The target is a DUF4097 family beta strand repeat-containing protein from Streptomycetaceae.

Target sequence: VGVVSRNGDTDLDLTSVPDRVDVRSQDGHVRLGLPASAYAVRTAAKKGDVTVDVVDDGTSSHSVNVRTRNGDIHISEGGTP

Starting minibinder sequence: ELIITLYKPKSSSKLSAYEIAMIQADKIYEDLKKKGITVTRTEKKNSVTLKIKDKDGNKATVTITVSKDGKSITERIRFESSKEVRVIIINN

Structure prediction before any mutation:
């Protein structure tokens, strides 16, 4: 049996500005694409790197919560409102 | 609120990537059907697509694709009109 690296990466893409996004992952990298807007971003990666490439404004009514146990988090702009 | 749960295989599974993708699609399909959500499944050689529409008009598309070398699975979810989104990813 060969070892197969099944990188369980998950690509999430939102085409309209959400009010609330909650993503929870145990293992694997999470990539989240959001329309251009300001978001109140909360992230936690127990083992992994976090990259937030969206406007992070804690006063925003648009909340984004992404947590992983093992894996990287990448949040970026993927569309327009 | 549209909630999608992904059941990811352990890295040591003996099942093929195709078998794993189909099992994962079946689990997502059944979860949503139990909640009364409309789900349409389309299968292709190396992918399976679930089109989701709930009673509130929220739409999403889940695509599970097996790589050309058959060694990896990519899961993509596009939410088209959802205001509240939750994704839970569970490794089995």
């Amino acid at each position: 049996v060969g070892v197969v690296s099944r990188n369980g990466d998950t690509d999430l893409d939102l085409t309209s500005v959400p009010d609330r996004v909650d993503v929870r992952s145990q293992d694997g990298h999470v990539r989240l694409g959001l329309p251009a807007s300001a978001y109140a971003v909360r992230t936690a990666a127990k083992k992994g790197d976090v990259t937030v490439d969206v406007v992070d404004d804690g006063t925003s009514s648009h909340s984004v919560n992404v947590r992983t146990r093992n894996g990287d988090i990448h949040i970026s702009e993927g569309g327009t409102p | 609120e549209l909630i999608i749960t992904l059941y990811k295989p352990k890295s040591s599974s003996k099942l093929s990537a195709y078998e794993i993708a189909m099992i994962q699609a079946d689990k997502i399909y059944e979860d949503l059907k139990k909640k009364g959500i409309t789900v349409t499944r389309t299968e292709k050689k190396n992918s399976v697509t679930l089109k989701i529409k709930d009673k509130d008009g929220n739409k999403a598309t889940v695509t599970i694709t097996v790589s050309k070398d058959g060694k990896s699975i990519t899961e993509r979810i596009r939410f088209e009109s959802s205001k509240e989104v939750r994704v839970i990813i569970i490794n089995n």

Every structure and outcome here is predicted, and none rests on a binding measurement.

Binding-wise, the I77W/I89Y variant is predicted to be severely impaired relative to the starting design, our first template. Binder Trp77 keeps the isoleucine's backbone hydrogen bonds to target Asp11 and Asp13 and still rests on Leu12. Binder Tyr89 still lies against target Thr10 and Ser25, adding a hydrogen bond to Thr10, but binder Lys8 loses its own bond to that threonine. The larger rings may crowd the interface, though neither can be blamed alone.

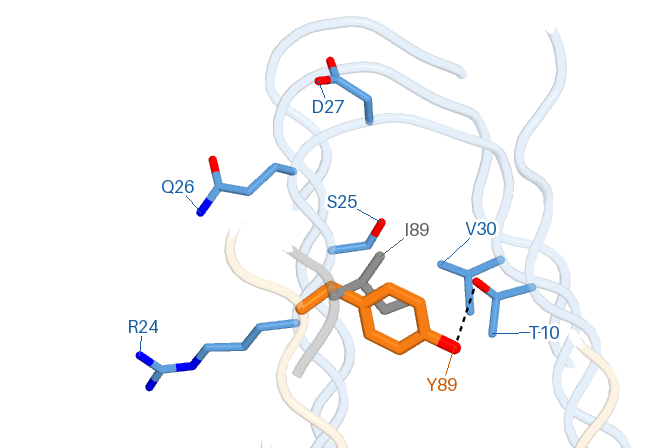
I89Y is shown near target Thr10, Arg24 and Ser25, with the old side chain gray, the new one orange and the target's residues blue. Dashes in these pictures mark polar contacts in a single prediction; the description keeps to bonds found in a majority of the models.

The next step evaluates F79K/S82N. This binder is predicted to bind far more weakly than the template and cannot be placed reliably on the target. In the template, binder Phe79 pairs its backbone with target Asp13 and Thr15 and covers Leu14, while binder Ser82 only grazes the target. Putting a charge against that leucine is the likelier culprit.

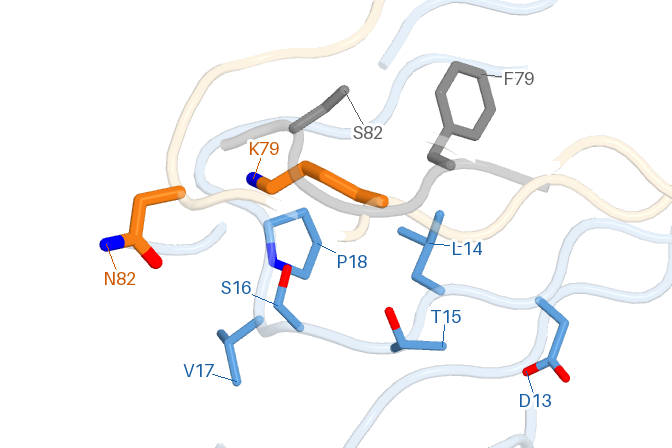
F79K/S82N is shown with target residues Asp13 through Pro18.

Against the template, E75P/N91D is predicted to leave binding about unchanged, so it is not adopted. Binder Pro75 retains backbone bonding to target Asp11 and adds contact with Thr10. Binder Asp91 gives up the asparagine's hydrogen bond to the backbone of target Asp27 and brings like charges together. The effects may cancel, or both may be small.

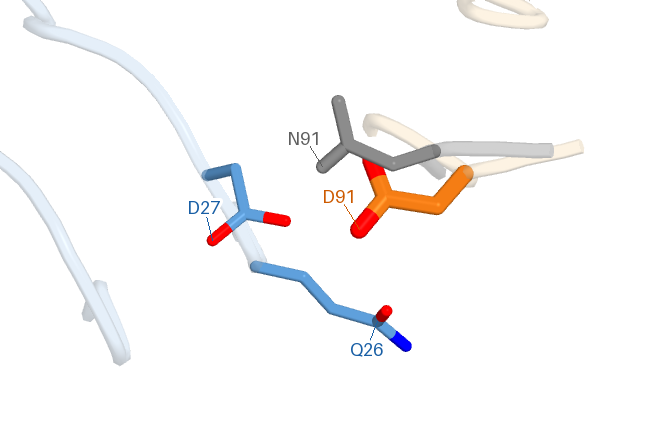
N91D is shown beside target Gln26 and Asp27.

With A17N/R78S, predicted binding weakens. Binder position 17, in the helix, has no lasting target contact either way. Binder Arg78 forms a salt bridge with target Asp13 and leans on Thr15, both of which the short serine scarcely reaches. Losing those contacts is the natural explanation.

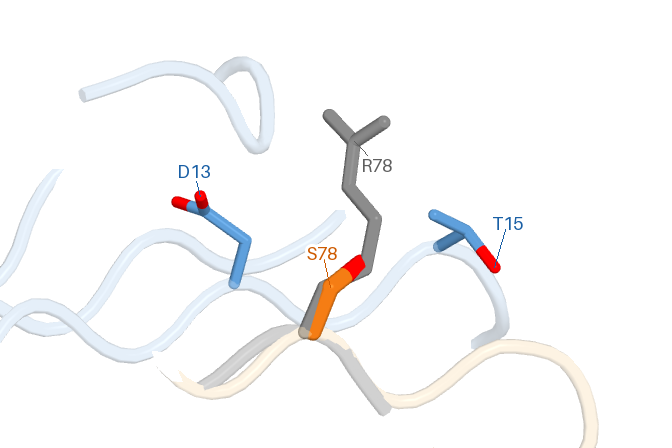
R78S is shown with target Asp13 and Thr15.

If E80D/R86L is tested, it should come out behind the template. At binder position 80, a backbone hydrogen bond to target Thr15 gives way to one from the aspartate side chain. Binder Leu86 still touches target Asp22 but cannot form the arginine's salt bridge. That loss may outweigh the relief of removing a positive charge near target Arg20.

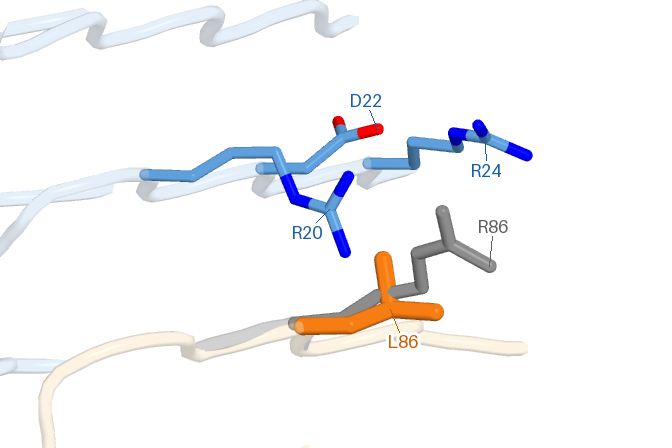
R86L is shown with target Arg20, Asp22 and Arg24.

The K51N/S82V variant is a keeper: it is predicted to bind better and becomes the template. Binder position 51 stays off the interface, and Val82, like the serine, just brushes target Ser16 and Pro18. Nearby, binder Ser81 gains a backbone hydrogen bond to target Ser16, while binder Glu80 loses its bond to Thr15. The loop may settle differently, but the contacts do not clearly explain the gain.

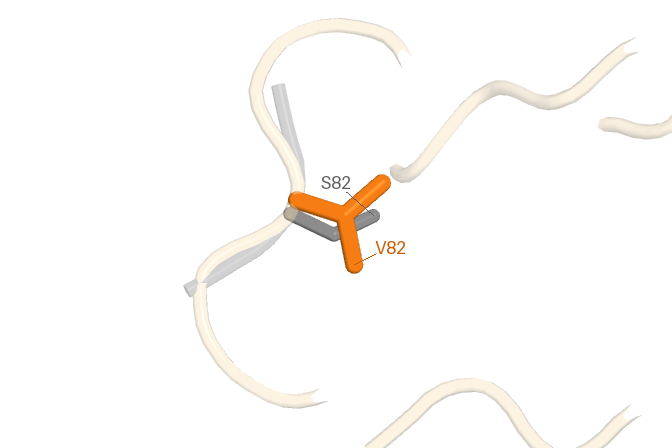
S82V is shown, with no target residue close enough to be drawn.

Binding-wise, the S13N variant is predicted to be essentially unchanged, and the template stays. Binder Ser13 sits in a loop that skims target Gly2 and Val3, and the asparagine skims only Val3. So peripheral a position probably has little to gain or lose.

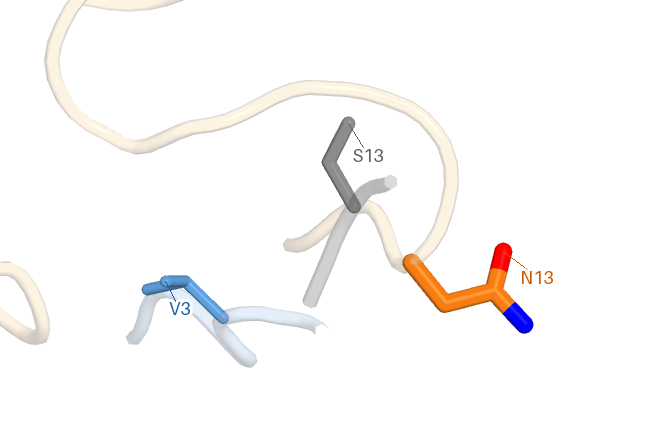
S13N is shown beside target Val3.

Now we evaluate S72H/F79Y. This binder is expected to bind much more weakly than the template. Binder His72 loses the serine's faint contact with target Ser5. Binder Tyr79 keeps the backbone pairing and the contact with target Leu14, so the direct contacts hardly account for the drop. A hydroxyl may be unwelcome beside that leucine, consistent with the lysine result, but the histidine could also contribute.

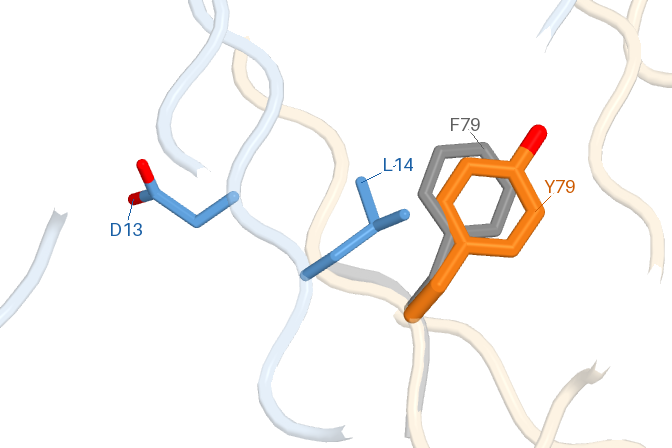
F79Y is shown with target Asp13 and Leu14.

Against the template, R78E/R86Y is predicted to make a far poorer binder, with no dependable bound arrangement. In this template, binder Arg78 rests on target Thr15 and binder Arg86 forms a salt bridge with target Asp22. Glutamate would bring negative charge near target Asp13, and tyrosine cannot replace the salt bridge. Both plausibly suit these acidic strands badly.

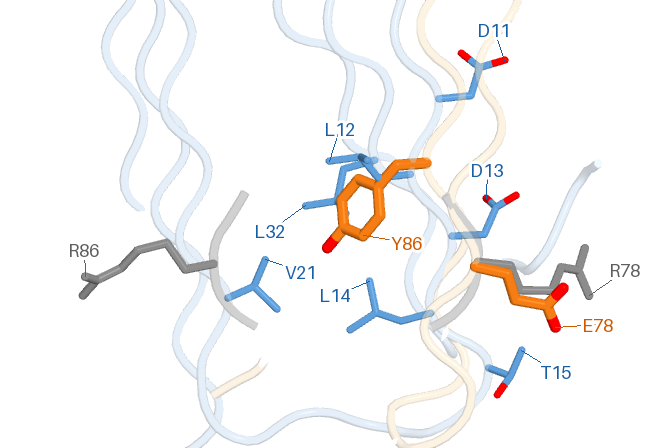
R78E/R86Y is laid onto the template's pose, with target residues including Asp11, Asp13, Thr15 and Val21.

With S16D/I89L, modelled binding weakens. Binder position 16 makes no persistent target contact before or after. Binder Leu89 still touches target Thr10 and Ser25 and pairs with the backbone of Arg24, but loses the pairing with Gln26 that isoleucine has in this template. Isoleucine's beta branching favors strands and may hold this end in place better, though the mutation is not isolated.

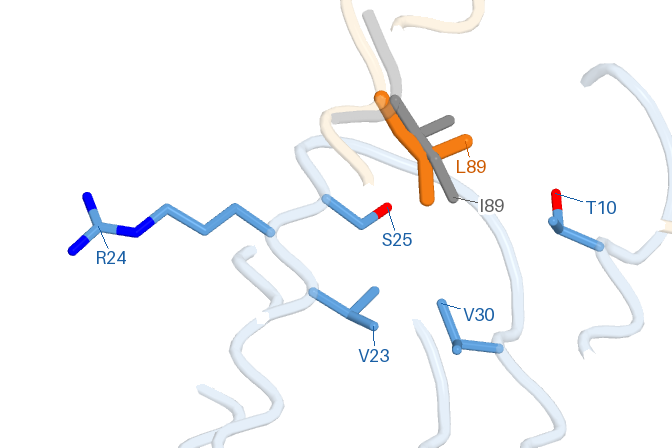
I89L is shown among target Thr10, Val23, Arg24, Ser25 and Val30.

If I20Q is tested, it should come out level with the template, which is retained. In the binder's helix, isoleucine and glutamine alike make only glancing contact with target Val4. A neutral polar side chain appears tolerable here.

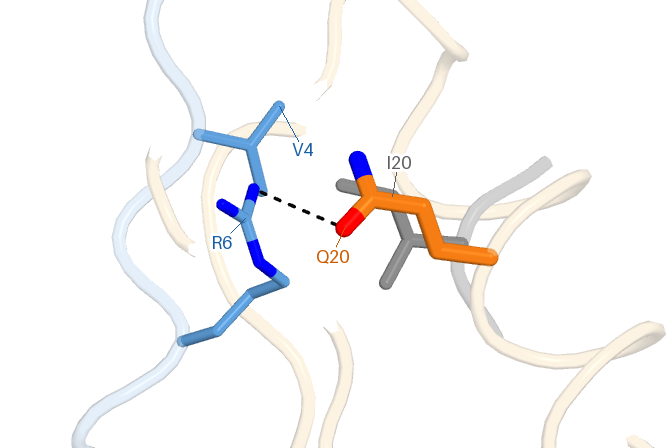
I20Q is shown near target Val4 and Arg6.

The I89R variant is one to drop, with far worse predicted binding. Binder Arg89 forms new hydrogen bonds to target Thr10 and the backbone of Gly8, but binder Lys8 loses its bonds to those same partners. The pairing with target Gln26 also goes. Arginine seems to displace the lysine, much as tyrosine may have, so a new bond need not be a net gain.

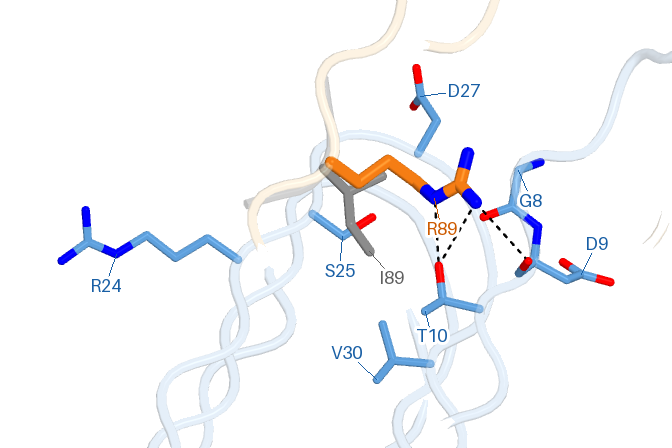
I89R is shown with target residues including Gly8, Thr10, Arg24 and Ser25.

Binding-wise, the P9Q variant is predicted to be improved, and it becomes the template. Binder Pro9 has no lasting target contact, whereas Gln9 makes a backbone hydrogen bond to target Asn7. Binder Ser11 also gains contact and a hydrogen bond with target Val4, although a few contacts elsewhere lapse. Proline lacks a backbone NH and restricts the chain, so replacing it probably lets this loop meet the target's N-terminal stretch.

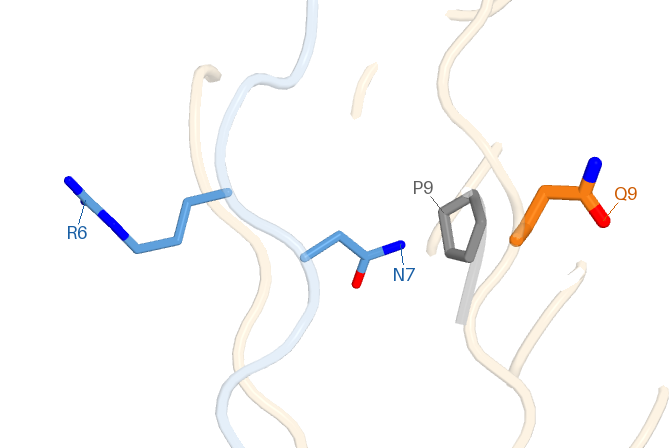
P9Q is shown beside target Arg6 and Asn7.

We next evaluate A17N/S81D. This binder is predicted to bind about as strongly as the template and is set aside. Binder Asn17 adds a hydrogen bond to target Ser5, and binder Asp81 adds one to target Ser16 while keeping its backbone bond to Thr15. However, binder Ser11 and Ile20 lose contact with target Val4, which may offset the gains.

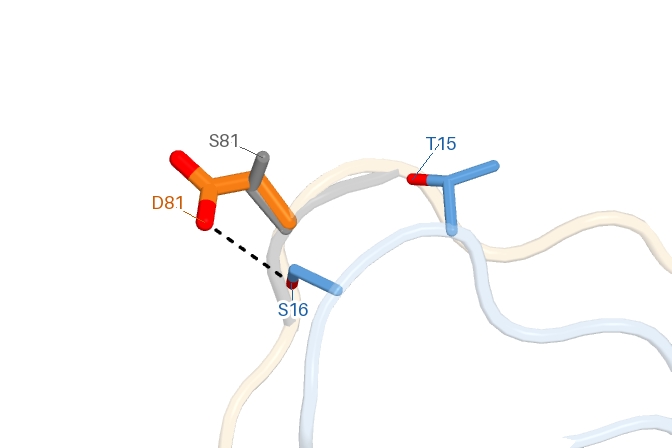
S81D is shown with target Thr15 and Ser16.

Against the template, K8M/I20E is predicted to give a much poorer binder. Binder Met8 still touches target Gly8 but lacks the lysine's hydrogen bonds to Thr10 and the backbone of Asp9. Binder Glu20 trades contact with target Val4 for a salt bridge with Arg6, and binder Gln9 and Gln24 both release target Asn7. Since position 20 tolerates glutamine, losing the lysine is the stronger suspect, though glutamate's charge may matter too.

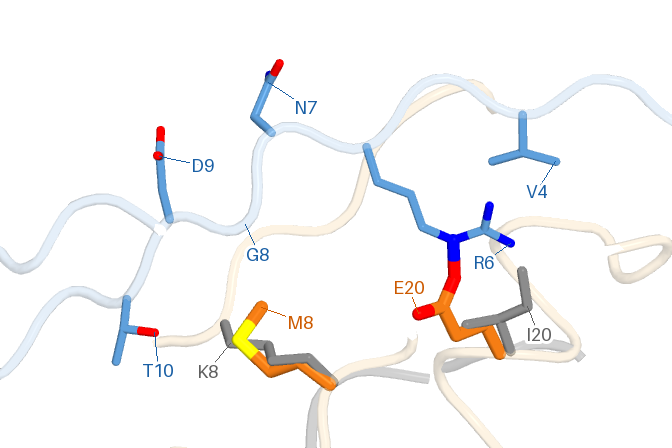
K8M/I20E is shown with target Val4 and Arg6 through Thr10.

With S81Y/I88D, predicted binding holds roughly steady, and the template stands. Binder Tyr81 keeps the backbone bond to target Thr15 and lays its ring against Ser16. Binder Asp88, like the isoleucine, hardly reaches target Arg24, so no salt bridge forms. Both positions seem permissive.

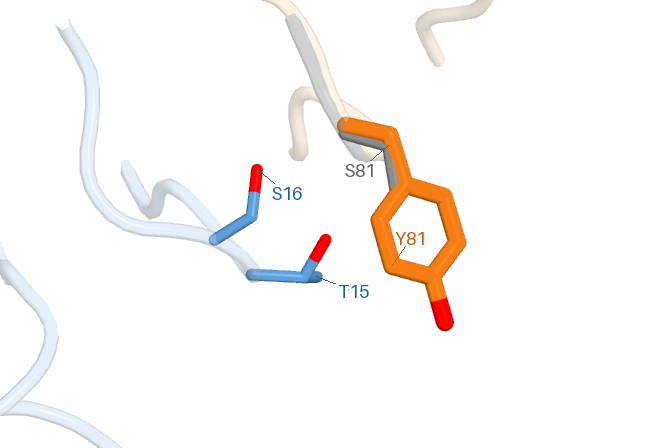
S81Y is shown with target Thr15 and Ser16.

If I52V/S81N is tested, it should come out ahead of the template, and both mutations are carried forward. Binder position 52 remains away from the target. Binder Asn81 keeps the backbone bond to target Thr15 and adds a hydrogen bond to Ser16, while binder Arg76 gains a salt bridge with target Asp13. Aspartate also bonds to Ser16 without a net gain, so that bond may not be the whole explanation. The neutral amide or the valine could contribute.

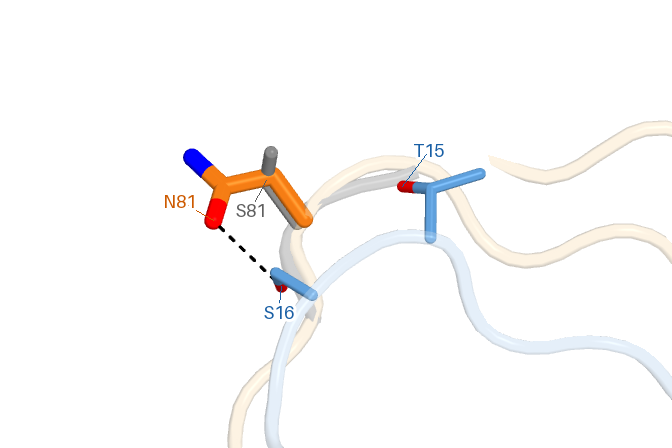
S81N is shown with target Thr15 and Ser16.

The V87M variant is dropped, as it is predicted to bind far worse. Binder Met87 keeps the valine's contacts with target Leu12 and Val23 and its backbone pairing with Asp22 and Arg24. Elsewhere, binder Lys8 loses contact with target Gly8, and binder Asn81 loses its bond to target Ser16. These changes hardly explain so large a fall, but the longer side chain may fit poorly between the strands.

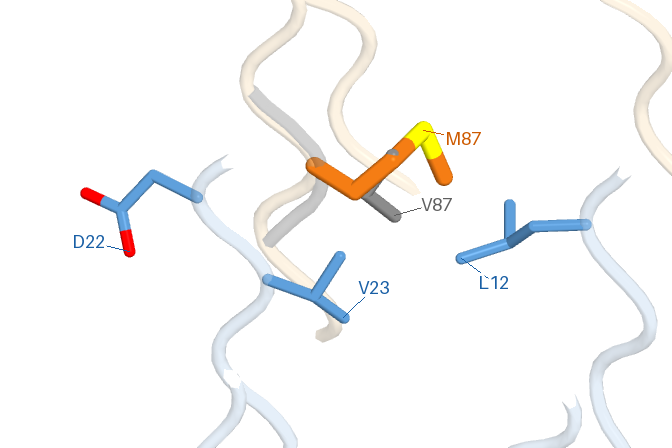
V87M is shown with target Leu12, Asp22 and Val23.

The best design overall carries P9Q/K51N/I52V/S81N/S82V. It has a confidently modelled interface and is predicted to bind far better than the start.

Final sequence: ELIITLYKQKSSSKLSAYEIAMIQADKIYEDLKKKGITVTRTEKKNSVTLNVKDKDGNKATVTITVSKDGKSITERIRFENVKEVRVIIINN

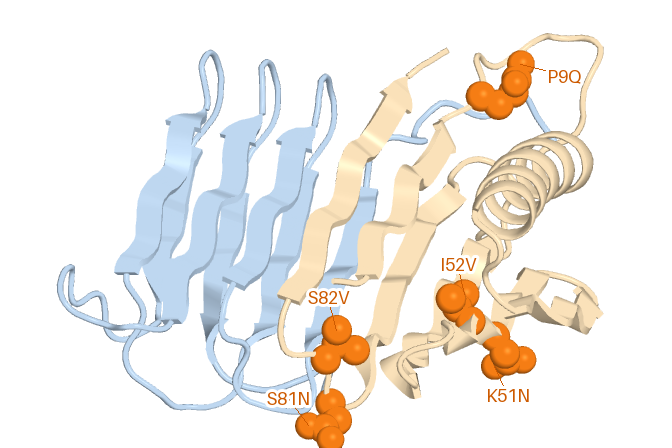
The final complex is shown with the target pale blue, the binder pale orange and the side chains that differ from the start as orange spheres.

The predictions favor a binder that pairs backbone to backbone with this target's exposed strands: binder residues 75 to 79 along target Asp9 to Thr15, and binder residues 83 to 89 along target Asp19 to Arg24. They favor keeping the hydrophobic side chains there, with binder Ile77 on target Leu12, Phe79 on Leu14, Val87 on Leu12 and Val23, and Ile89 on Thr10 and Ser25. The evidence is clearest at 87 and 89, where single mutations to longer residues are very costly.

The models also favor arginines at binder positions 76, 78 and 86, near target Asp11, Asp13 and Asp22, and a lysine at binder position 8 that is free to bond with target Thr10. The gains come with changes in the binder's loops: glutamine replacing proline at 9 and, less certainly, asparagine at 81 and valine at 82. On these predictions, avoid enlarging the strands' hydrophobic residues, adding polarity at 79, removing positive charge opposite the target's aspartates, or making new hydrogen bonds at the expense of binder Lys8.